Mutations in a minibinder against a Fictibacillus DUF2533 protein

Our target is a DUF2533 domain-containing protein from Fictibacillus, with this sequence: MDVHYQISKHSDKQHKIVNEFLFWDQERERYIAEAVDAVQNGKEFSVEQINEVTERINKLAALNGITPSRKHVTEEMVLEHAKKR

The minibinder we start from is: MSKLERLMRLVLEFLIKQGAISEKEAKEILSESPEKKFEKIVKIAKAFFEEVAKNGSSAELYKRAESLMTLFMALEQAYKEMVEEEDDDFNQ

Predicted starting complex, target first:
Amino acid sequence: MDVHYQISKHSDKQHKIVNEFLFWDQERERYIAEAVDAVQNGKEFSVEQINEVTERINKLAALNGITPSRKHVTEEMVLEHAKKR
Amino acid sequence: MSKLERLMRLVLEFLIKQGAISEKEAKEILSESPEKKFEKIVKIAKAFFEEVAKNGSSAELYKRAESLMTLFMALEQAYKEMVEEEDDDFNQ
């Protein structure tokens, strides 16, 4: 197996890590926006889906040095974000 | 938020963690136009890579540079895709 193949294979793994992070980070932002929208419309909201995704992001971050971890989201944080609108 | 904007924010977040820029500097960069944001991020990333090359130092420093390169390559790819999507294709 030549050096070019080994370098290309390594780069593909890192690329997949970044893309996985981007997908889940975007999903996390979407769930946060949904929770904030629910608060602004006087509806019930949950942080459970947000934090399931947060855990996936953090597990990924623990396995690599490239992508960041994300903070656990509390109901208070959602309520505070809804007021900024 | 576009993929390009997400990647610019990710690179800045990484640079803050590395101590290469402050949170204040990153906030100032994010307030710029998309083209200026990209230009400034490229400049900072290149300075970081030059510092690593000059020092030739620890395995930890090289690992940090490798991580930044991965993020930067993803960023450059997203920038190329954005520019190509904006061009009219009249086949010259």
């Amino acid at each position: 197996m030549d050096v070019h193949y080994q370098i290309s294979k390594h780069s593909d793994k890192q690329h997949k890590i970044v893309n996985e992070f981007l997908f889940w980070d975007q999903e996390r932002e979407r769930y946060i926006a949904e929770a904030v929208d629910a608060v602004q419309n006087g509806k019930e909201f949950s942080v459970e889906q947000i934090n399931e995704v947060t855990e996936r992001i953090n597990k990924l971050a623990a396995l690599n040095g490239i992508t960041p971890s994300r903070k656990h989201v509390t109901e208070e944080m959602v309520l505070e974000h809804a007021k900024k609108r | 938020m576009s993929k390009l904007e997400r990647l610019m924010r990710l690179v800045l977040e990484f640079l803050i963690k590395q101590g290469a820029i402050s949170e204040k500097e990153a906030k100032e960069i994010l307030s710029e136009s998309p083209e200026k944001k990209f230009e400034k991020i490229v400049k900072i990333a290149k300075a970081f890579f030059e510092e690593v090359a000059k020092n030739g130092s620890s395995a930890e420093l090289y690992k940090r540079a490798e991580s930044l390169m991965t993020l930067f390559m993803a960023l450059e790819q997203a920038y190329k895709e954005m520019v190509e999507e904006e061009d009219d294709d009249f086949n010259q």

Every structure and outcome here is computed, with each verdict resting on a score for the predicted interface rather than on an experiment.

The first candidate puts histidine in place of Thr70, on the binder's fourth helix, and it underperforms the starting design in silico. Threonine rests against target Gln14 and Ile66 and hydrogen bonds to Gln14. Histidine touches both but loses that bond, and a new one from binder Lys3 to target Asn19 apparently cannot compensate. The starting design remains our reference, the best so far and the one we mutate next.

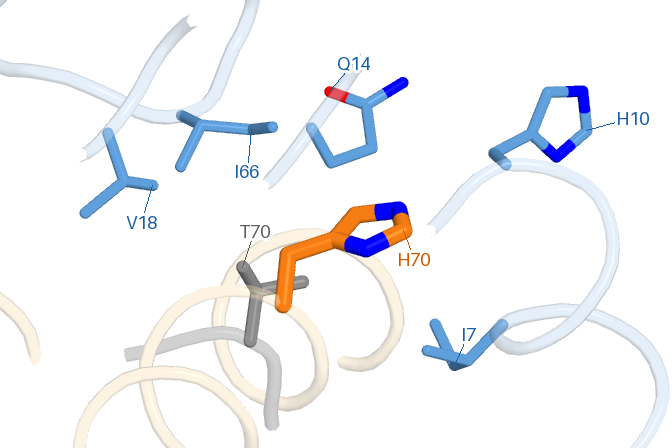
Histidine (orange) in place of Thr70 (gray), with target residues in blue, including Gln14 and Ile66. These views use one predicted model apiece and draw its polar contacts as dashes; the text counts only contacts that most of the models share.

With lysine in place of Leu7, on the binder's first helix, predicted affinity decreases. Either side chain lies against target Leu22, which binder Leu10 now reaches too. The likely cost is bringing a charge onto a hydrophobic patch.

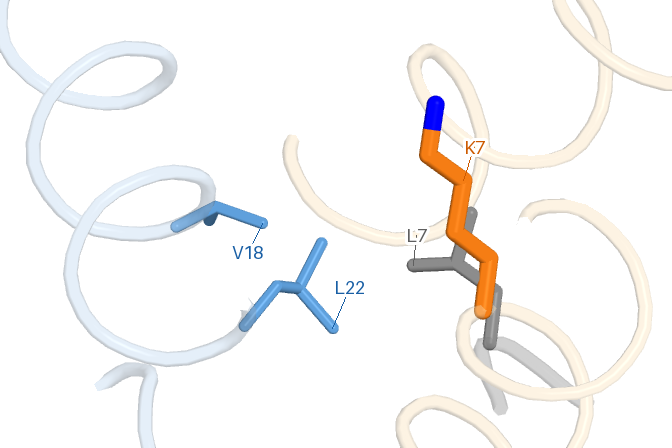
Lysine in place of Leu7, beside target Val18 and Leu22.

Next comes lysine in place of Tyr79 on the fourth helix, and the predicted effect is positive. Neither residue makes a lasting contact with the target, so the contacts don't explain the gain. This candidate becomes the reference.

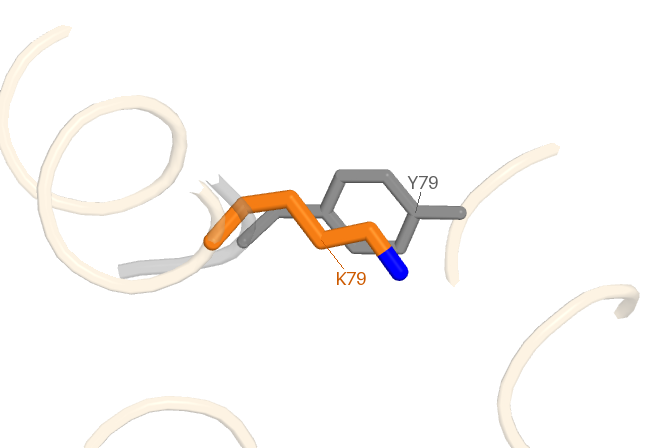
Lysine in place of Tyr79, with no target residue near enough to draw.

Arginine in place of Lys3, on the first helix, is predicted to stabilize the complex. Lysine leans on target Leu22, whereas arginine hydrogen bonds to target Asn19, and binder Ser67 picks up packing against target Ile66. The charge is unchanged, so arginine's reach and additional hydrogen bond donors may be what helps. We carry it forward alongside Lys79.

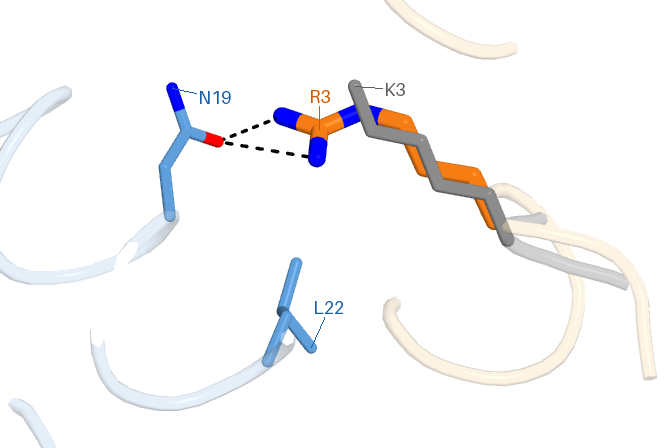
Arginine in place of Lys3, with target Asn19 and Leu22.

What about isoleucine in place of Leu71, on the fourth helix? It is inferior by the score. Both isomers meet target Ile66, and binder Arg6 even adds contact with target Leu22 and a salt bridge to target Asp25. The contacts leave the loss unexplained, though isoleucine's branching near the backbone may suit the helix less well.

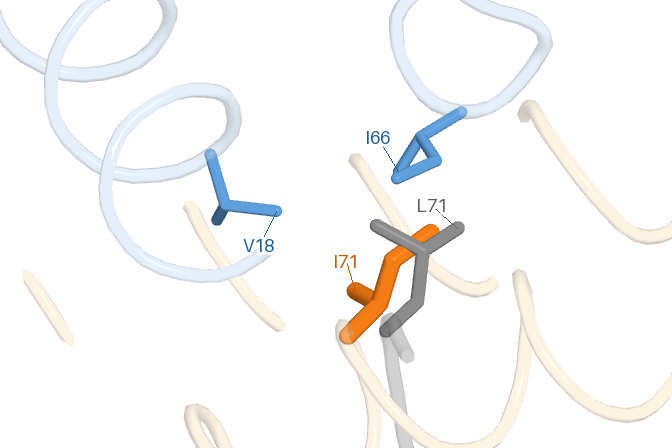
Isoleucine in place of Leu71, near target Val18 and Ile66.

Back on the first helix, glutamine in place of Leu10 has a strongly negative predicted effect. Leucine nestles against two nonpolar rings, target Phe21 and Pro68. With glutamine, the binder can no longer be placed with confidence, suggesting that a polar amide is a poor partner for this surface.

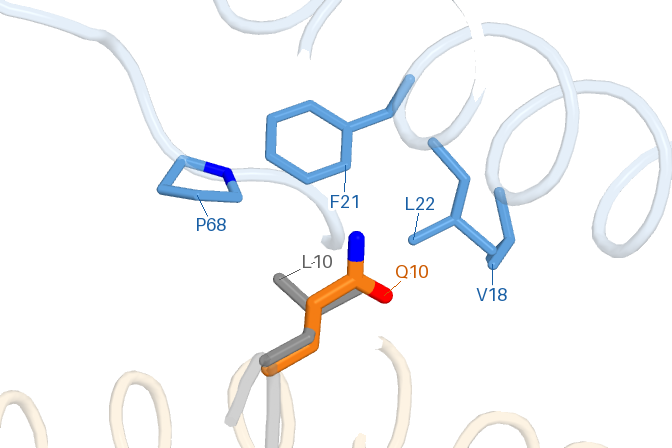
Glutamine in place of Leu10, overlaid on the reference pose beside target Phe21 and Pro68.

Isoleucine in place of Ser67, on the fourth helix, is predicted to destabilize the complex severely. Serine sits against target Ile66 and hydrogen bonds to the backbone of target Gly65. The candidate yields no reliable arrangement to inspect, but isoleucine lacks the hydroxyl for that bond and may be too bulky so near the target's loop.

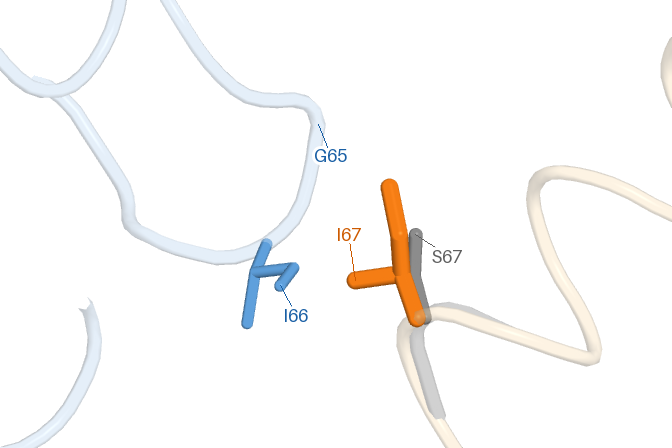
Isoleucine in place of Ser67, superimposed on the reference pose with target Gly65 and Ile66.

One position earlier in the binder, aspartate in place of Glu66 leaves predicted affinity about the same. The shorter acid keeps the hydrogen bond to target His10 and adds one to target Gln14. An extra bond need not bring a gain, perhaps because polar groups give up water to form it. The reference keeps glutamate.

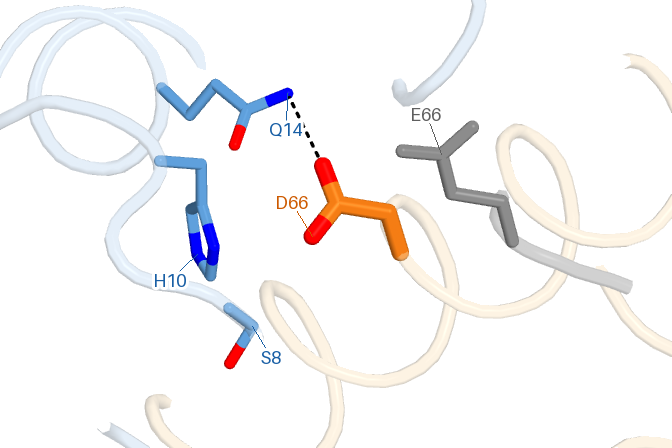
Aspartate in place of Glu66, with target Ser8, His10 and Gln14.

Serine in place of Glu66 is likewise neutral in silico. It drops both the charge and the bond to target His10, and only grazes target Gln14. Together, these two candidates suggest that hydrogen bonds from this position contribute little, and again glutamate stays.

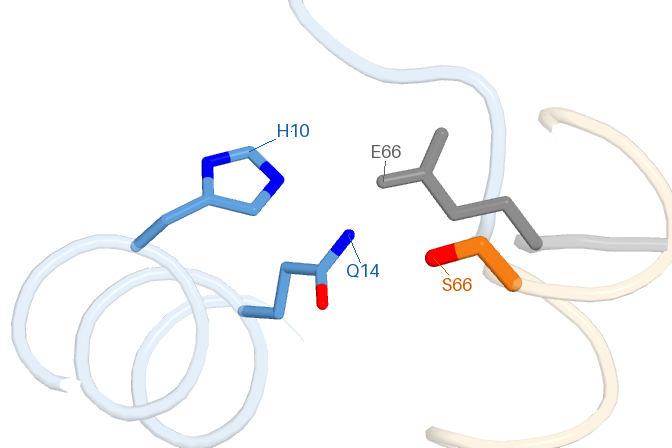
Serine in place of Glu66, near target His10 and Gln14.

Now we put phenylalanine in place of Leu7 on the first helix, and predicted affinity decreases sharply. The ring retains contact with target Leu22 and extends to target Val18, but binder Ser67 loses its packing on target Ile66. Perhaps the added bulk shifts the binder. Recalling lysine here, we can infer that both shape and hydrophobicity matter.

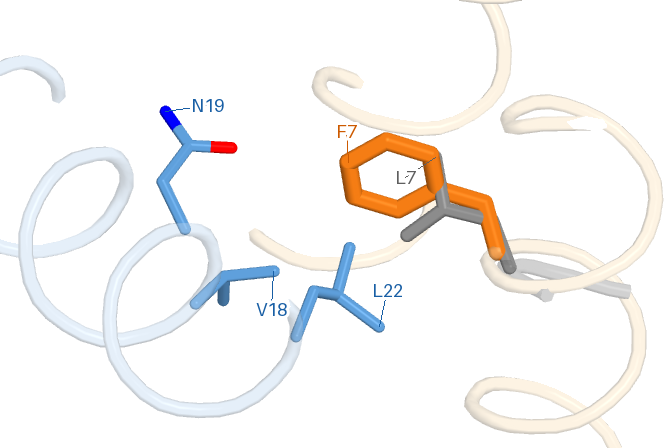
Phenylalanine in place of Leu7, among target Val18, Asn19 and Leu22.

The candidate with arginine in place of Leu10 is far inferior by the score. Leucine's fit against target Phe21 and Pro68 gives way to an uncertain placement of the whole binder. As with glutamine, a polar group seems ill suited to those rings, and this one is also long and charged.

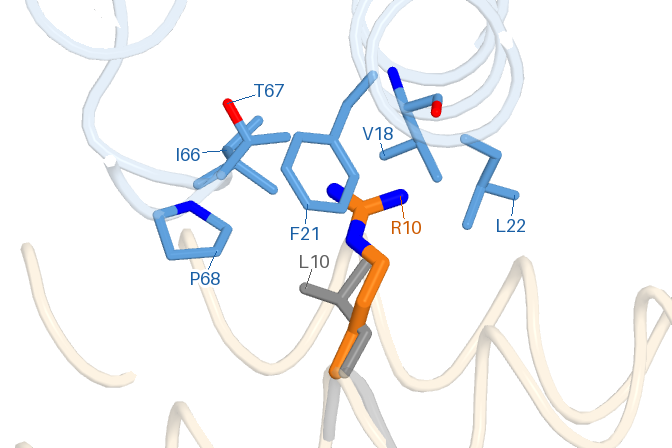
Arginine in place of Leu10, laid onto the reference pose near target Phe21, Ile66 and Pro68.

Valine in place of Arg3, on the same helix, underperforms by a wide margin in silico. The hydrogen bond to target Asn19 disappears, and no persistent contact replaces it. Valine is probably too short to reach the target as lysine and arginine do.

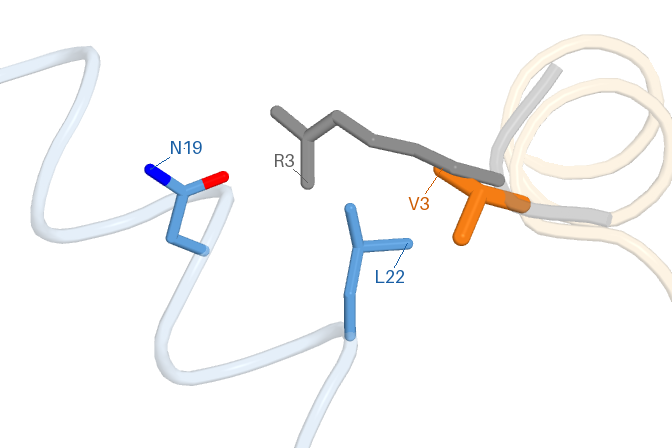
Valine in place of Arg3, with target Asn19 and Leu22.

On the fourth helix, asparagine in place of Leu71 is predicted to destabilize the complex greatly. Leucine supplies a hydrophobic partner for target Ile66, while with asparagine no dependable binding mode emerges. Since isoleucine costs less, nonpolar character appears to be the first requirement here, and shape the second.

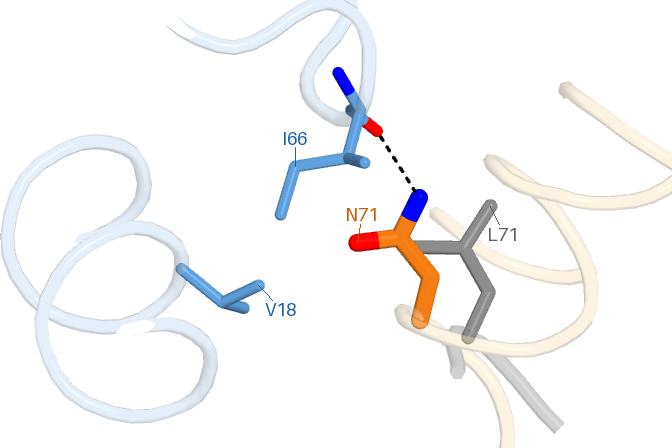
Asparagine in place of Leu71, beside target Val18 and Ile66.

With glutamate in place of Leu10 on the first helix, predicted affinity decreases steeply. The binder's position again becomes uncertain, and burying a carboxylate where leucine meets target Phe21 and Pro68 would plausibly be expensive. Neutral, positive and negative polar residues all fare poorly here, which points to lost hydrophobic packing as the shared cause.

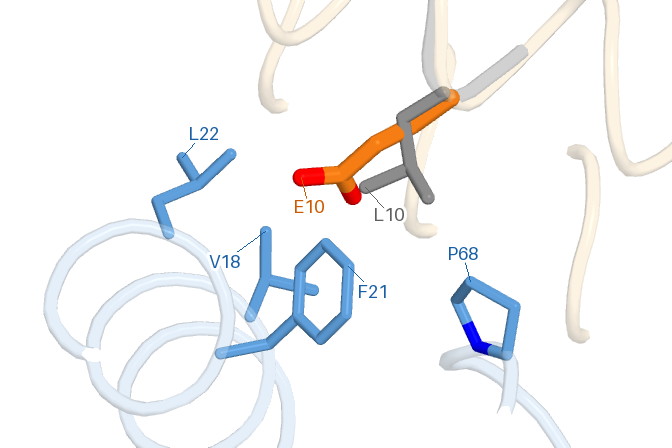
Glutamate in place of Leu10, overlaid on the reference pose with target Phe21 and Pro68.

Methionine in place of Ala74, on the fourth helix, outperforms the reference in silico. Alanine only brushes target Val18, but methionine settles against both Val18 and His15 of the target. Meanwhile, binder Phe14 gains contact with target Ile66 as binder Thr70 loses it. The longer, flexible side chain probably covers surface that alanine leaves open, and we keep the mutation.

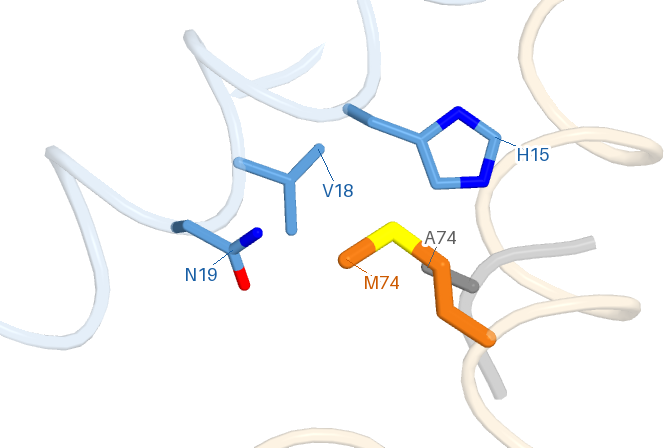
Methionine in place of Ala74, with target His15, Val18 and Asn19.

For histidine in place of Phe38, on the binder's third helix, the predicted effect is negligible. Neither residue consistently touches the target, which fits that result, and the reference stands.

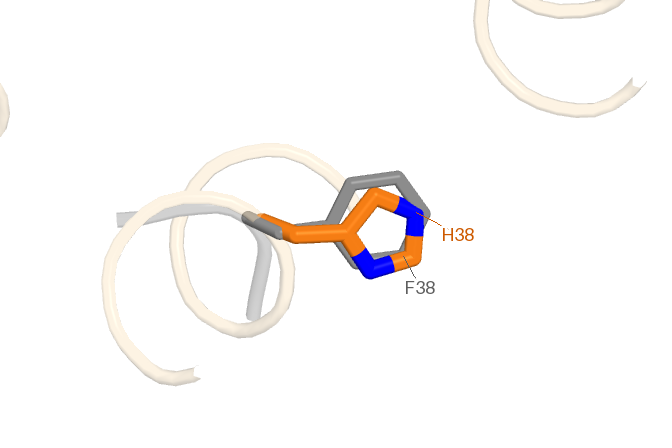
Histidine in place of Phe38, with no target residue close enough to show.

The best design overall thus has arginine in place of Lys3, methionine in place of Ala74 and lysine in place of Tyr79. It is far superior to the starting design by the score, and its interface is predicted with confidence.

Its sequence is: MSRLERLMRLVLEFLIKQGAISEKEAKEILSESPEKKFEKIVKIAKAFFEEVAKNGSSAELYKRAESLMTLFMMLEQAKKEMVEEEDDDFNQ

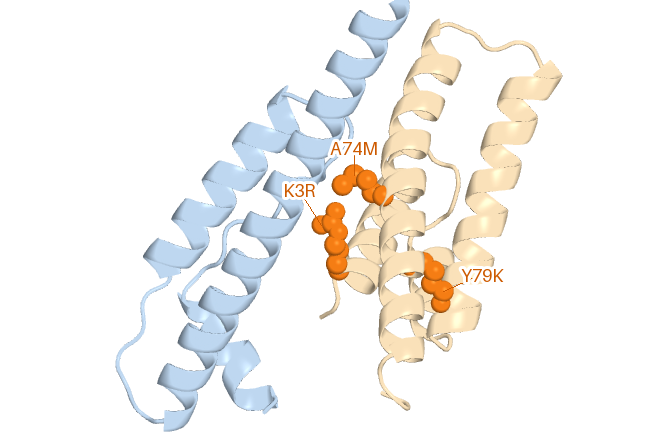
The whole final complex, with the target pale blue, the binder pale orange and side chains that differ from the start as orange spheres.

So what does this target want? The predictions favor a hydrophobic center built from the binder's first and fourth helices. Binder Leu7 meets target Leu22, binder Leu10 covers target Phe21 and Pro68, and binder Phe14 and Leu71 share target Ile66. Methionine at binder position 74 extends the packing to target His15 and Val18.

Around that center, they favor a long hydrogen bond donor at binder position 3 for target Asn19, threonine at 70 for target Gln14, and small, polar serine over isoleucine at 67. Salt bridges from binder Arg6 and Glu13 to target Glu29 and Arg70, respectively, are present too, though no mutation tests them. Binder position 66 tolerates both shorter polar residues tried, and lysine is preferred to tyrosine at 79 for reasons the contacts don't reveal. In the binder, the predictions argue against polar or charged replacements for the three interface leucines, an aromatic ring at 7 or 70, isoleucine at 71, and a short side chain at 3.